An antibody Fv against a SAM domain-containing protein

The starting design is an antibody Fv that sits against a mostly helical face of a SAM domain-containing protein from Eumetazoa. All structures and outcomes here are computed, and none has been measured.

Target: MASSGSDMSFWIGFFKEAGIPAGDAANYAVTFSDNRITRSMLLDLNKEYLNDMGITILGDVIAILKHSKTVFNQVPE

Starting design: VH: EVQLLESGGDLIQPGGSLRLSCAASGVTLSNDALSWVRQAPGKGLEWVSIIITADYIYYADSVKGRFTISRDNSKNTLYLQMHSLRAEDTAVYYCAREPSSSQEGVWGKGTTVTVSS VL: DIVMTQSPSFLSASVGDRVTITCRASQGTNYYLAWYQQKPGKAPKLLIQATSTLQSGVPSRFSGSGSGTEFTLTISSLQPEDFATYYCQQDSSNSITFGQGTKVEIK

The predicted pose of the binder on its target:
Amino acid sequence: MASSGSDMSFWIGFFKEAGIPAGDAANYAVTFSDNRITRSMLLDLNKEYLNDMGITILGDVIAILKHSKTVFNQVPE
Amino acid sequence: EVQLLESGGDLIQPGGSLRLSCAASGVTLSNDALSWVRQAPGKGLEWVSIIITADYIYYADSVKGRFTISRDNSKNTLYLQMHSLRAEDTAVYYCAREPSSSQEGVWGKGTTVTVSS
Amino acid sequence: DIVMTQSPSFLSASVGDRVTITCRASQGTNYYLAWYQQKPGKAPKLLIQATSTLQSGVPSRFSGSGSGTEFTLTISSLQPEDFATYYCQQDSSNSITFGQGTKVEIK
């Protein structure tokens, strides 16, 4: 079983860019990796899914959902 | 209970080198965001460096190029390697785990570095 | 790095006073501005995270507000145990910085 280092690095950067402080960014990255969330799923995220993963601070939920749309729209071909 | 214990502080001449260690107990550090913060005598707090993973390391401008943060997960220990020390580096150095919504932050007791002729 | 400037640097006040400490960032920060309290010889204690979220065990007389580049910590009725030094802190994508501190002392 391997959670790749690039998955963790991507998620930490994602959360930090969303404005999440370092402690929560680290924890949220583990949570996304453990729940097998992928970049292709970013537009499918919602408050209920984030809450199911233990991400319940409303400001964080809003920031993550807004940043998800930004990152999904940044598609290199 | 989570505890952080710094060591390696010493009296050293300008231009010298020193390595600080921060041993953790009651927690595995492998995914935690960890910082060094310093406080010069009678002065305020100054953030020095943070490590989250090997790919997420940042330094304060005042220490870039002279200090290196690292983590050895097999020893559950955070390090700060300091080179080219200057008088203004004189401080108590704290290691800290950054707080999160699920975990309180933790600070060590500090280790004292004195840089003087 | 984002420079955090606190005002005042020193504040002399009496028990029962309303105290306000201001922190100004050199650039806009995100919403995550923290306030710490430090007593002599002790490590700092987190009071407020995310500008206004009071930490567990912190008395309700402490409050925080602000956005963009200007943030405040308010103590609505100063108590004897509140005489300490207070620091604001920002946590952005590539740096963490503290204000220079505000020492609150008895008149």

Numbering runs sequentially along each chain. Heavy-chain I52 and Y56 in CDR-H2 lie against the helix bearing target I12, with I52 also reaching target A22 and A26. Heavy-chain A33 and N31 in CDR-H1 meet target A22 and V30, respectively, while the CDR-H3 serines hydrogen-bond to target D24 and N27. Light-chain N30 and Y32 cover the loop around target G19, and light-chain D91 forms a salt bridge with target K16. This design is the first running best.

1. One would expect the heavy-chain A33Y/I52H variant to bind far more weakly than the running best. Both original side chains rest against target A22, and with the two rings in their place the model finds no reliable docking. Crowding of a snug nonpolar contact is plausible, though the edits cannot be judged separately.

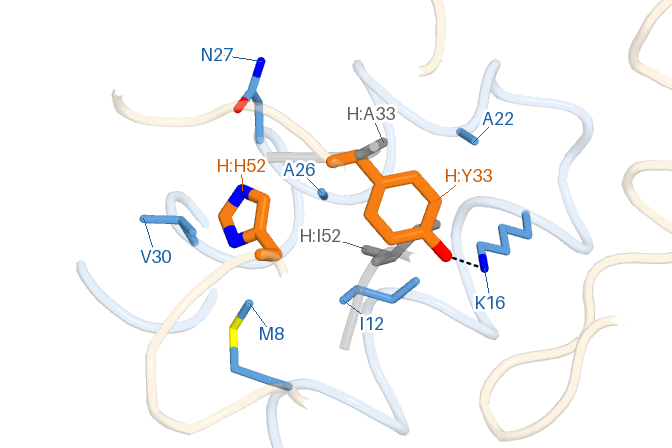
Heavy-chain A33Y/I52H near target I12, A22 and A26, with old side chains gray, new ones orange and target residues blue. In every panel, a dashed line is a polar contact in that particular model; only those that persist from model to model count as bonds in the text.

2. Grafting heavy-chain S100D/S102G and light-chain N30M onto the running best leaves its predicted grip about the same. Heavy-chain D100 keeps the hydrogen bond to target N27 but brings a like charge close to target D24, and the other two edited positions lose their contacts. New contacts from light-chain Y32 to target D60 and light-chain D91 to target K16 may compensate. The edits are not kept.

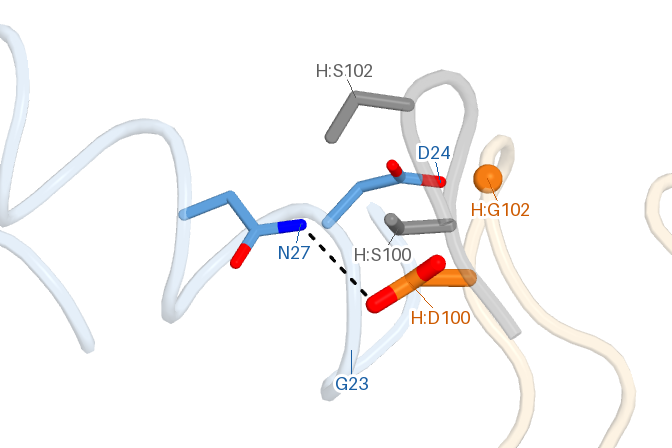
Heavy-chain S100D/S102G with target G23, D24 and N27.

3. The heavy-chain P99L variant is predicted to be a worse binder than the running best. The proline only grazes target G23 and D24, yet the leucine variant cannot be placed with confidence. Contacts do not explain this; the proline may help shape CDR-H3.

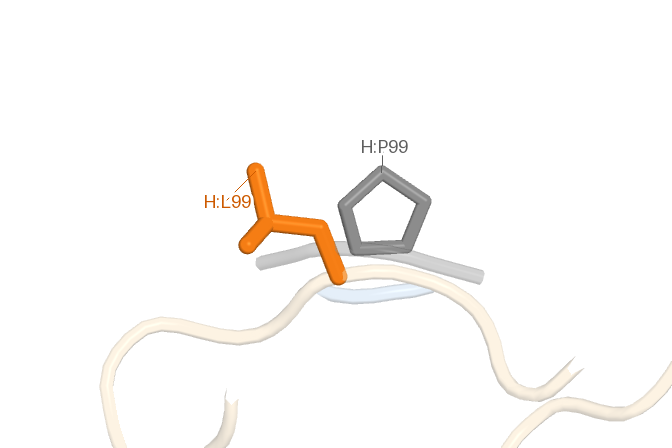
Heavy-chain P99L laid onto the earlier pose, with no target residue close enough to draw.

4. Heavy-chain D55I is expected to bind about as tightly as the running best. The aspartate just brushes target S9, whereas isoleucine lies against target M8 and S9. The extra nonpolar contact brings no evident gain, so the aspartate stays.

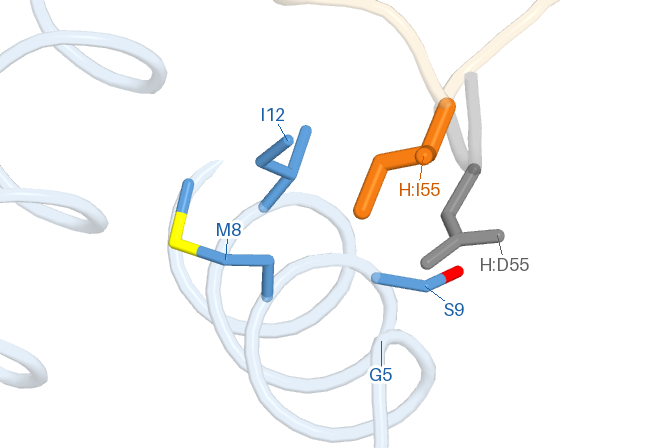
Heavy-chain D55I near target M8 and S9, with the old binder laid onto the new pose.

5. Adding heavy-chain T53P/D55S loosens the predicted grip. Both original residues make only glancing contact around target S9, and the variant has no dependable pose. Proline could distort CDR-H2, but its effect is not separated from the serine's.

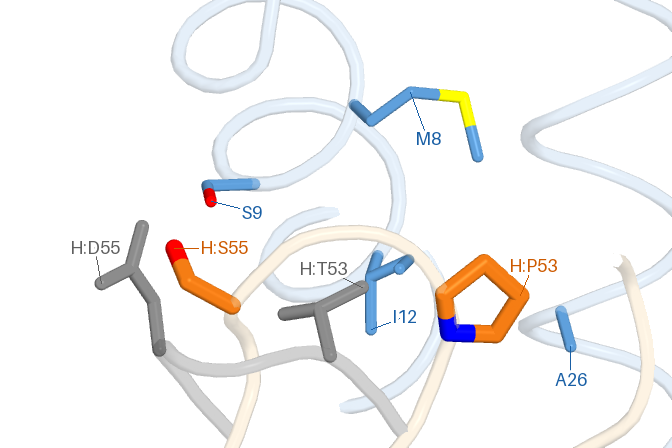
Heavy-chain T53P/D55S with target M8, S9, I12 and A26.

6. The heavy-chain S100T/Q103Y/E104M variant looks neither better nor worse in the model than the running best. Heavy-chain T100 stays against target G23 and D24 without the hydrogen bond to target N27, while light-chain S93 gains a backbone bond to target K16. Heavy-chain positions 103 and 104 make no lasting contact before or after. Nothing is carried forward.

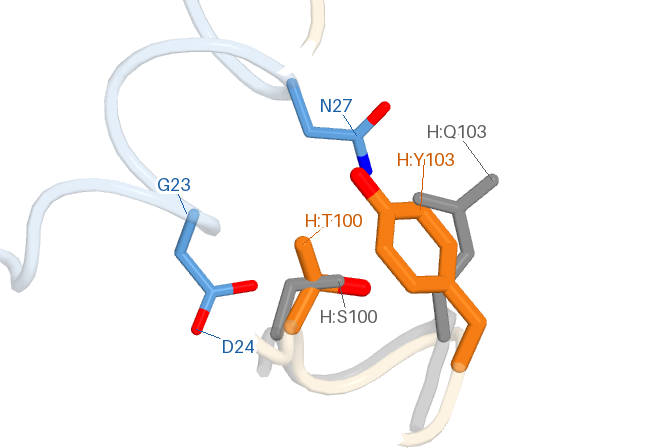
Heavy-chain S100T/Q103Y with target G23, D24 and N27.

7. One would expect heavy-chain S101R with light-chain N30Y/D91M to bind more weakly than the running best. The edits remove the serine hydroxyl that bonds to target D24, the amide that bonds to the backbone of target G19, and the carboxylate paired with target K16. No convincing pose emerges, and any of these losses could contribute.

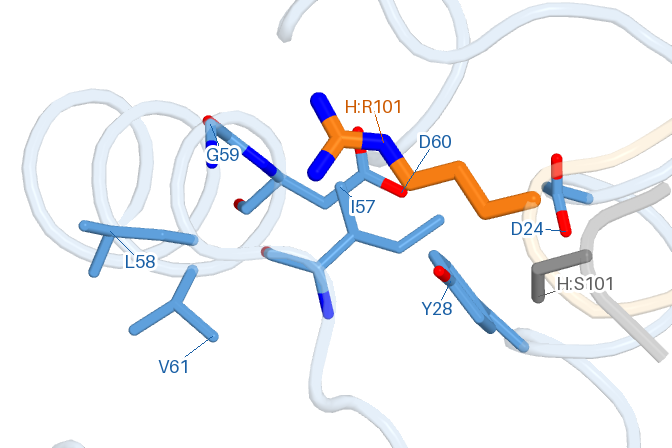
Heavy-chain S101R laid onto the earlier pose, near target D24, Y28 and D60.

8. Grafting heavy-chain A33Q onto the running best greatly loosens its predicted grip. Alanine fits against target A22, and glutamine leaves the docking uncertain. Together with the earlier tyrosine variant, this suggests there is room for little more than a methyl group.

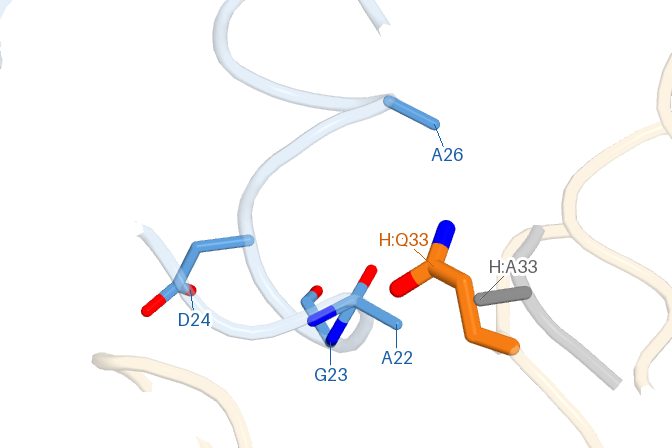
Heavy-chain A33Q with target A22, G23, D24 and A26.

9. The variant with heavy-chain S102R and light-chain D91E is predicted to be a far better binder, and becomes the running best. Where serine bonded to target N27, arginine lies along target N27 and Y28 and hydrogen-bonds to target T31 and the backbone of target G54. The glutamate preserves the salt bridge to target K16 and the bond to the backbone of target A22, and now also rests against that alanine. Longer reach may help at both sites, but neither edit is tested alone.

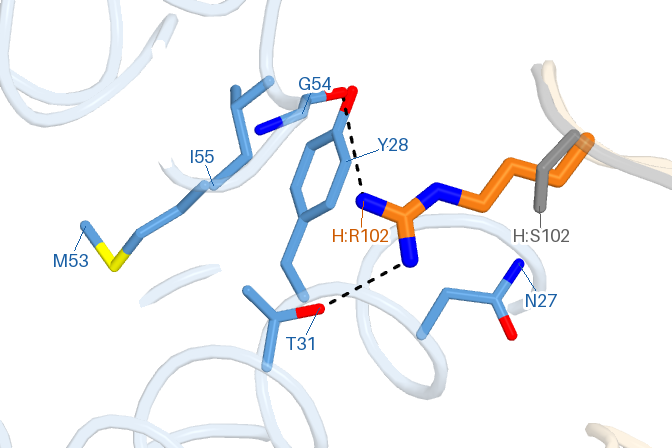
Heavy-chain S102R with target N27, Y28, T31 and G54.

10. Heavy-chain T53L/S100N with light-chain N30H is expected to bind more tightly than the running best, and all three edits are carried forward. Threonine only skimmed target M8 and I12, whereas leucine settles against target M8, I12, A26 and V30, a nonpolar patch that suits it. Nearby, heavy-chain I52 gains contact with target K16, and heavy-chain D55 with target M8 and S9. Against that, heavy-chain N100 lacks the bond to target N27, heavy-chain R102 eases off target N27 and Y28, and heavy-chain Y56 leaves target K16. Light-chain H30 makes no steady contact. The leucine is the likeliest source of the gain, though it is not isolated.

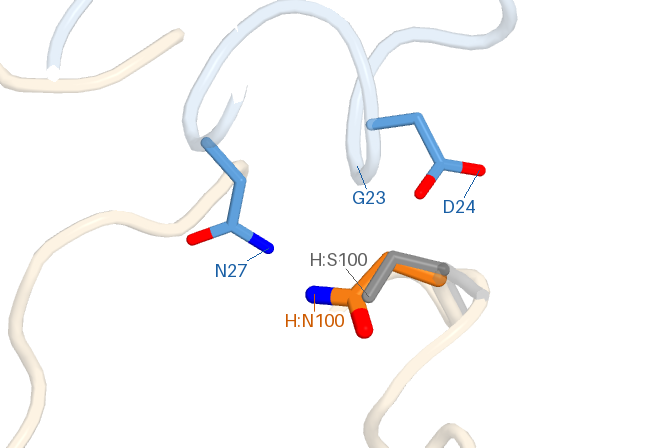
Heavy-chain S100N with target G23, D24 and N27.

11. Adding heavy-chain N31L/D55L/R102Y sharply weakens the predicted grip. Heavy-chain L31 only skims target V30, where asparagine sat firmly. Heavy-chain L55 keeps target M8 but gives up target S9, including a backbone hydrogen bond. Heavy-chain Y102 bonds to the backbone of target G54, while the arginine had just brushed target N27. These modest shifts do not fully explain so large a drop.

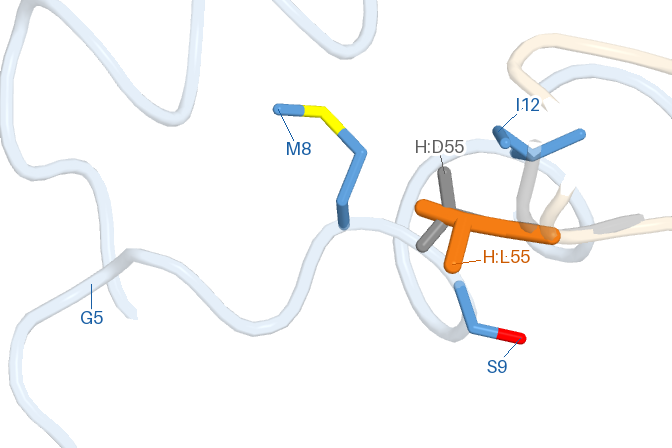
Heavy-chain D55L with target G5, M8, S9 and I12.

12. The heavy-chain D32S/N100T variant is modelled as neither better nor worse than the running best. Heavy-chain position 32 grazes target A26 either way. The threonine keeps target G23 but lets go of target D24, and heavy-chain Y56 picks up target S9. Neither edit is kept.

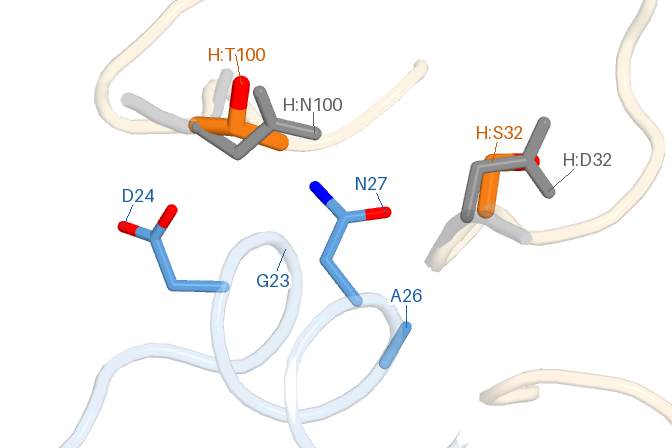
Heavy-chain D32S/N100T with target G23, D24, A26 and N27.

13. One would expect heavy-chain N100T alone to bind about as tightly as the running best. Contact again narrows to target G23, and neither residue bonds to target N27. Asparagine stays, and the matching outcomes suggest that heavy-chain D32S did little.

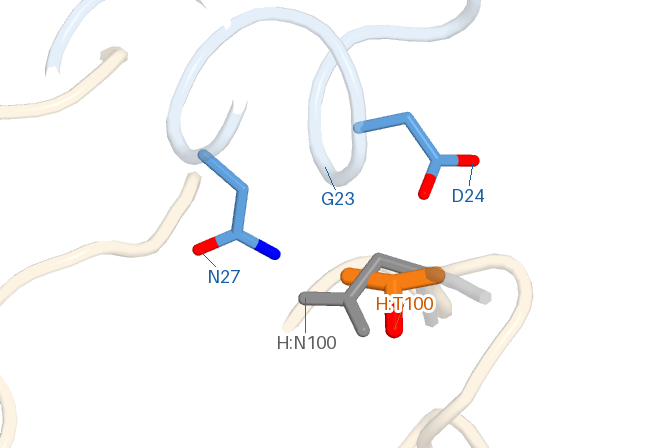
Heavy-chain N100T with target G23, D24 and N27.

14. Grafting heavy-chain D55G/Y56F/N100S onto the running best loosens its predicted grip, even though the serine restores the bond to target N27 and heavy-chain R102 returns to that residue. Glycine keeps the backbone bond to target S9 but has no side chain to lay against target M8 and S9. Phenylalanine covers target I12 and G13 as tyrosine did. The cost may lie in CDR-H2, through lost contact, added flexibility or the missing hydroxyl.

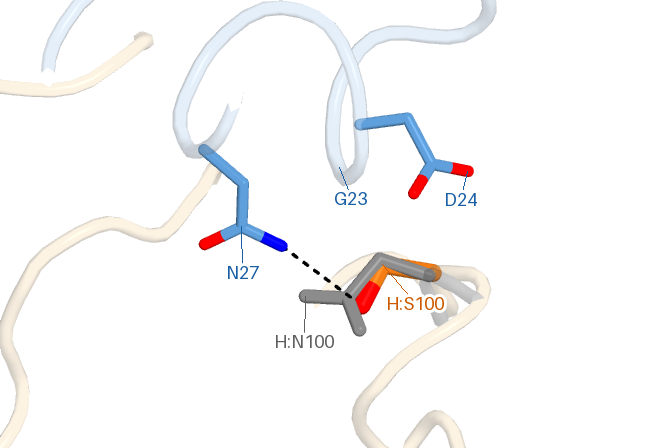
Heavy-chain N100S with target G23, D24 and N27.

15. The heavy-chain N100H variant looks like a worse binder than the running best in the model. Histidine meets target G23 and D24 just as asparagine does, so the contacts give no reason. The ring may be too bulky this close to the helix.

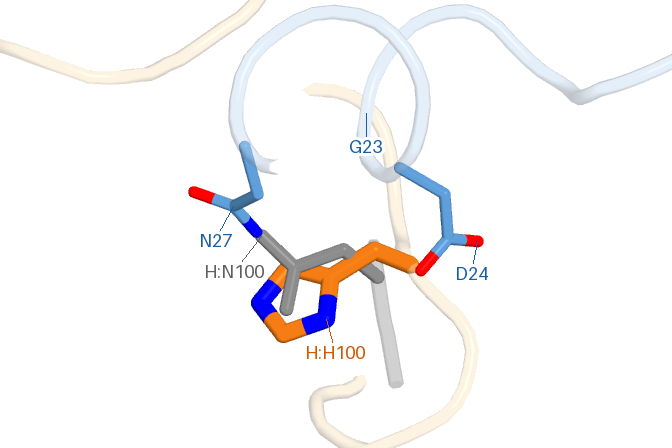
Heavy-chain N100H with target G23, D24 and N27.

16. Heavy-chain N100S alone is expected to bind more tightly, and becomes the running best. This return to the starting residue keeps target G23 and D24 and recovers the hydrogen bond to target N27, probably because the small hydroxyl side chain fits where it can reach that amide. It implies that variant 10 improved despite its asparagine, and that variant 14 suffered from its CDR-H2 edits.

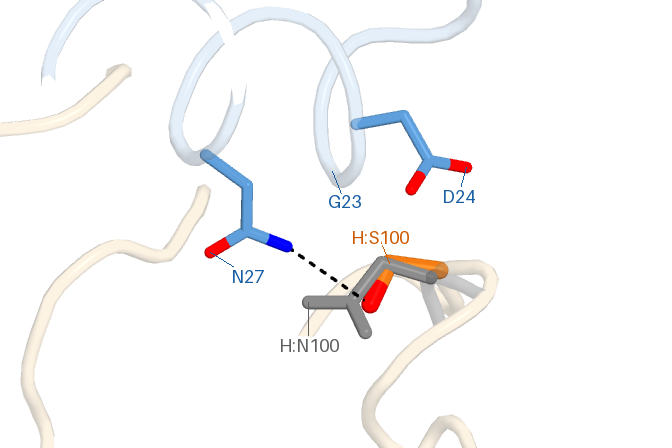
Heavy-chain N100S beside target G23, D24 and N27.

17. Adding heavy-chain I50F weakens the predicted grip. Isoleucine lightly touches target A22, while phenylalanine presses against target K16. Heavy-chain Y58 loses both its hydrogen bond and its close contact with that lysine, and heavy-chain D55 leaves target M8. The ring seems to displace a better partner, and a new backbone bond from light-chain S93 to target K16 does not make up for it.

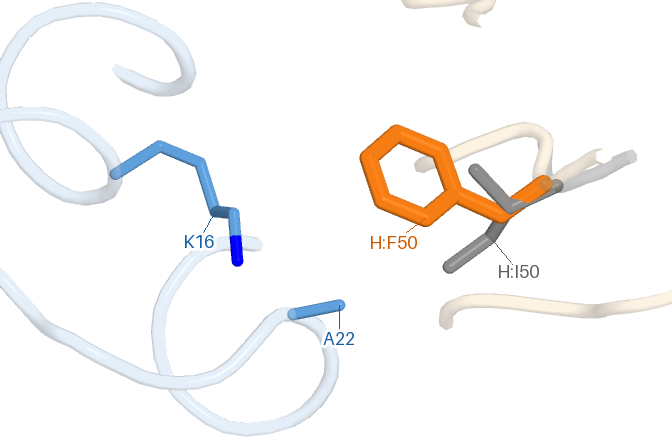
Heavy-chain I50F with target K16 and A22.

18. The variant with heavy-chain I52L/L53I and light-chain H30N is predicted to be a far worse binder than the running best, and has no trustworthy pose. The histidine only grazed target G19, whereas the two heavy-chain residues covered the patch around target I12 and A26. Swapping them preserves size and hydrophobicity, so their branching may matter, though no edit is isolated.

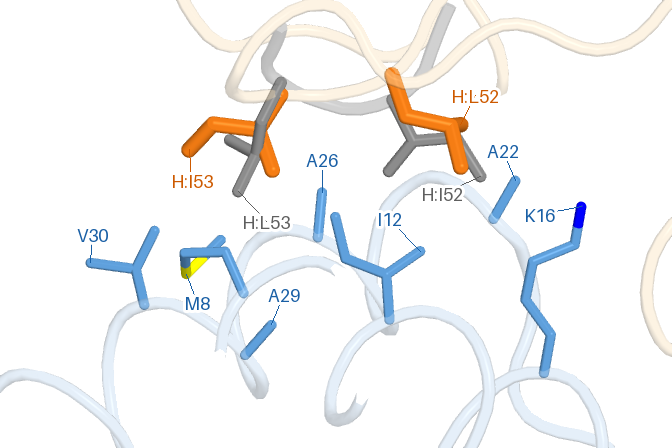
Heavy-chain I52L/L53I with target M8, I12, A22, A26 and V30.

The overall best is variant 16, which differs from the start by heavy-chain T53L/S102R and light-chain N30H/D91E. It has a confidently modelled interface and is predicted to bind far better than the starting design.

Final design: VH: EVQLLESGGDLIQPGGSLRLSCAASGVTLSNDALSWVRQAPGKGLEWVSIIILADYIYYADSVKGRFTISRDNSKNTLYLQMHSLRAEDTAVYYCAREPSSRQEGVWGKGTTVTVSS VL: DIVMTQSPSFLSASVGDRVTITCRASQGTHYYLAWYQQKPGKAPKLLIQATSTLQSGVPSRFSGSGSGTEFTLTISSLQPEDFATYYCQQESSNSITFGQGTKVEIK

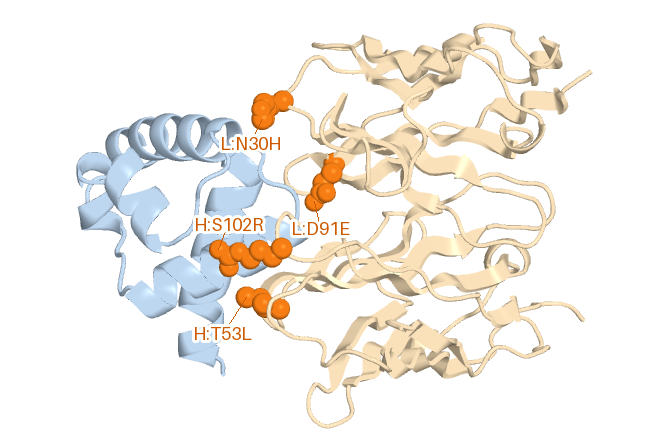
The final complex, with the target pale blue, the binder pale orange and side chains that differ from the start as orange spheres.

The predictions favor a close nonpolar fit over target M8, I12, A22, A26 and V30, supplied by heavy-chain I52, L53 and a small A33, with heavy-chain N31, D55 and Y56 at the rim. Around target K16 they favor a carboxylate at light-chain position 91, glutamate in the best design, supported by heavy-chain Y58 and the backbone of light-chain S92, with light-chain Y32 on nearby target P21. At target D24 and N27 they favor serines at heavy-chain positions 100 and 101, with heavy-chain R102 alongside. They argue against added bulk at heavy-chain positions 33, 50 and 100, against leucine in place of heavy-chain P99 and, less certainly, against exchanging heavy-chain I52 and L53 or removing the charge that pairs with target K16.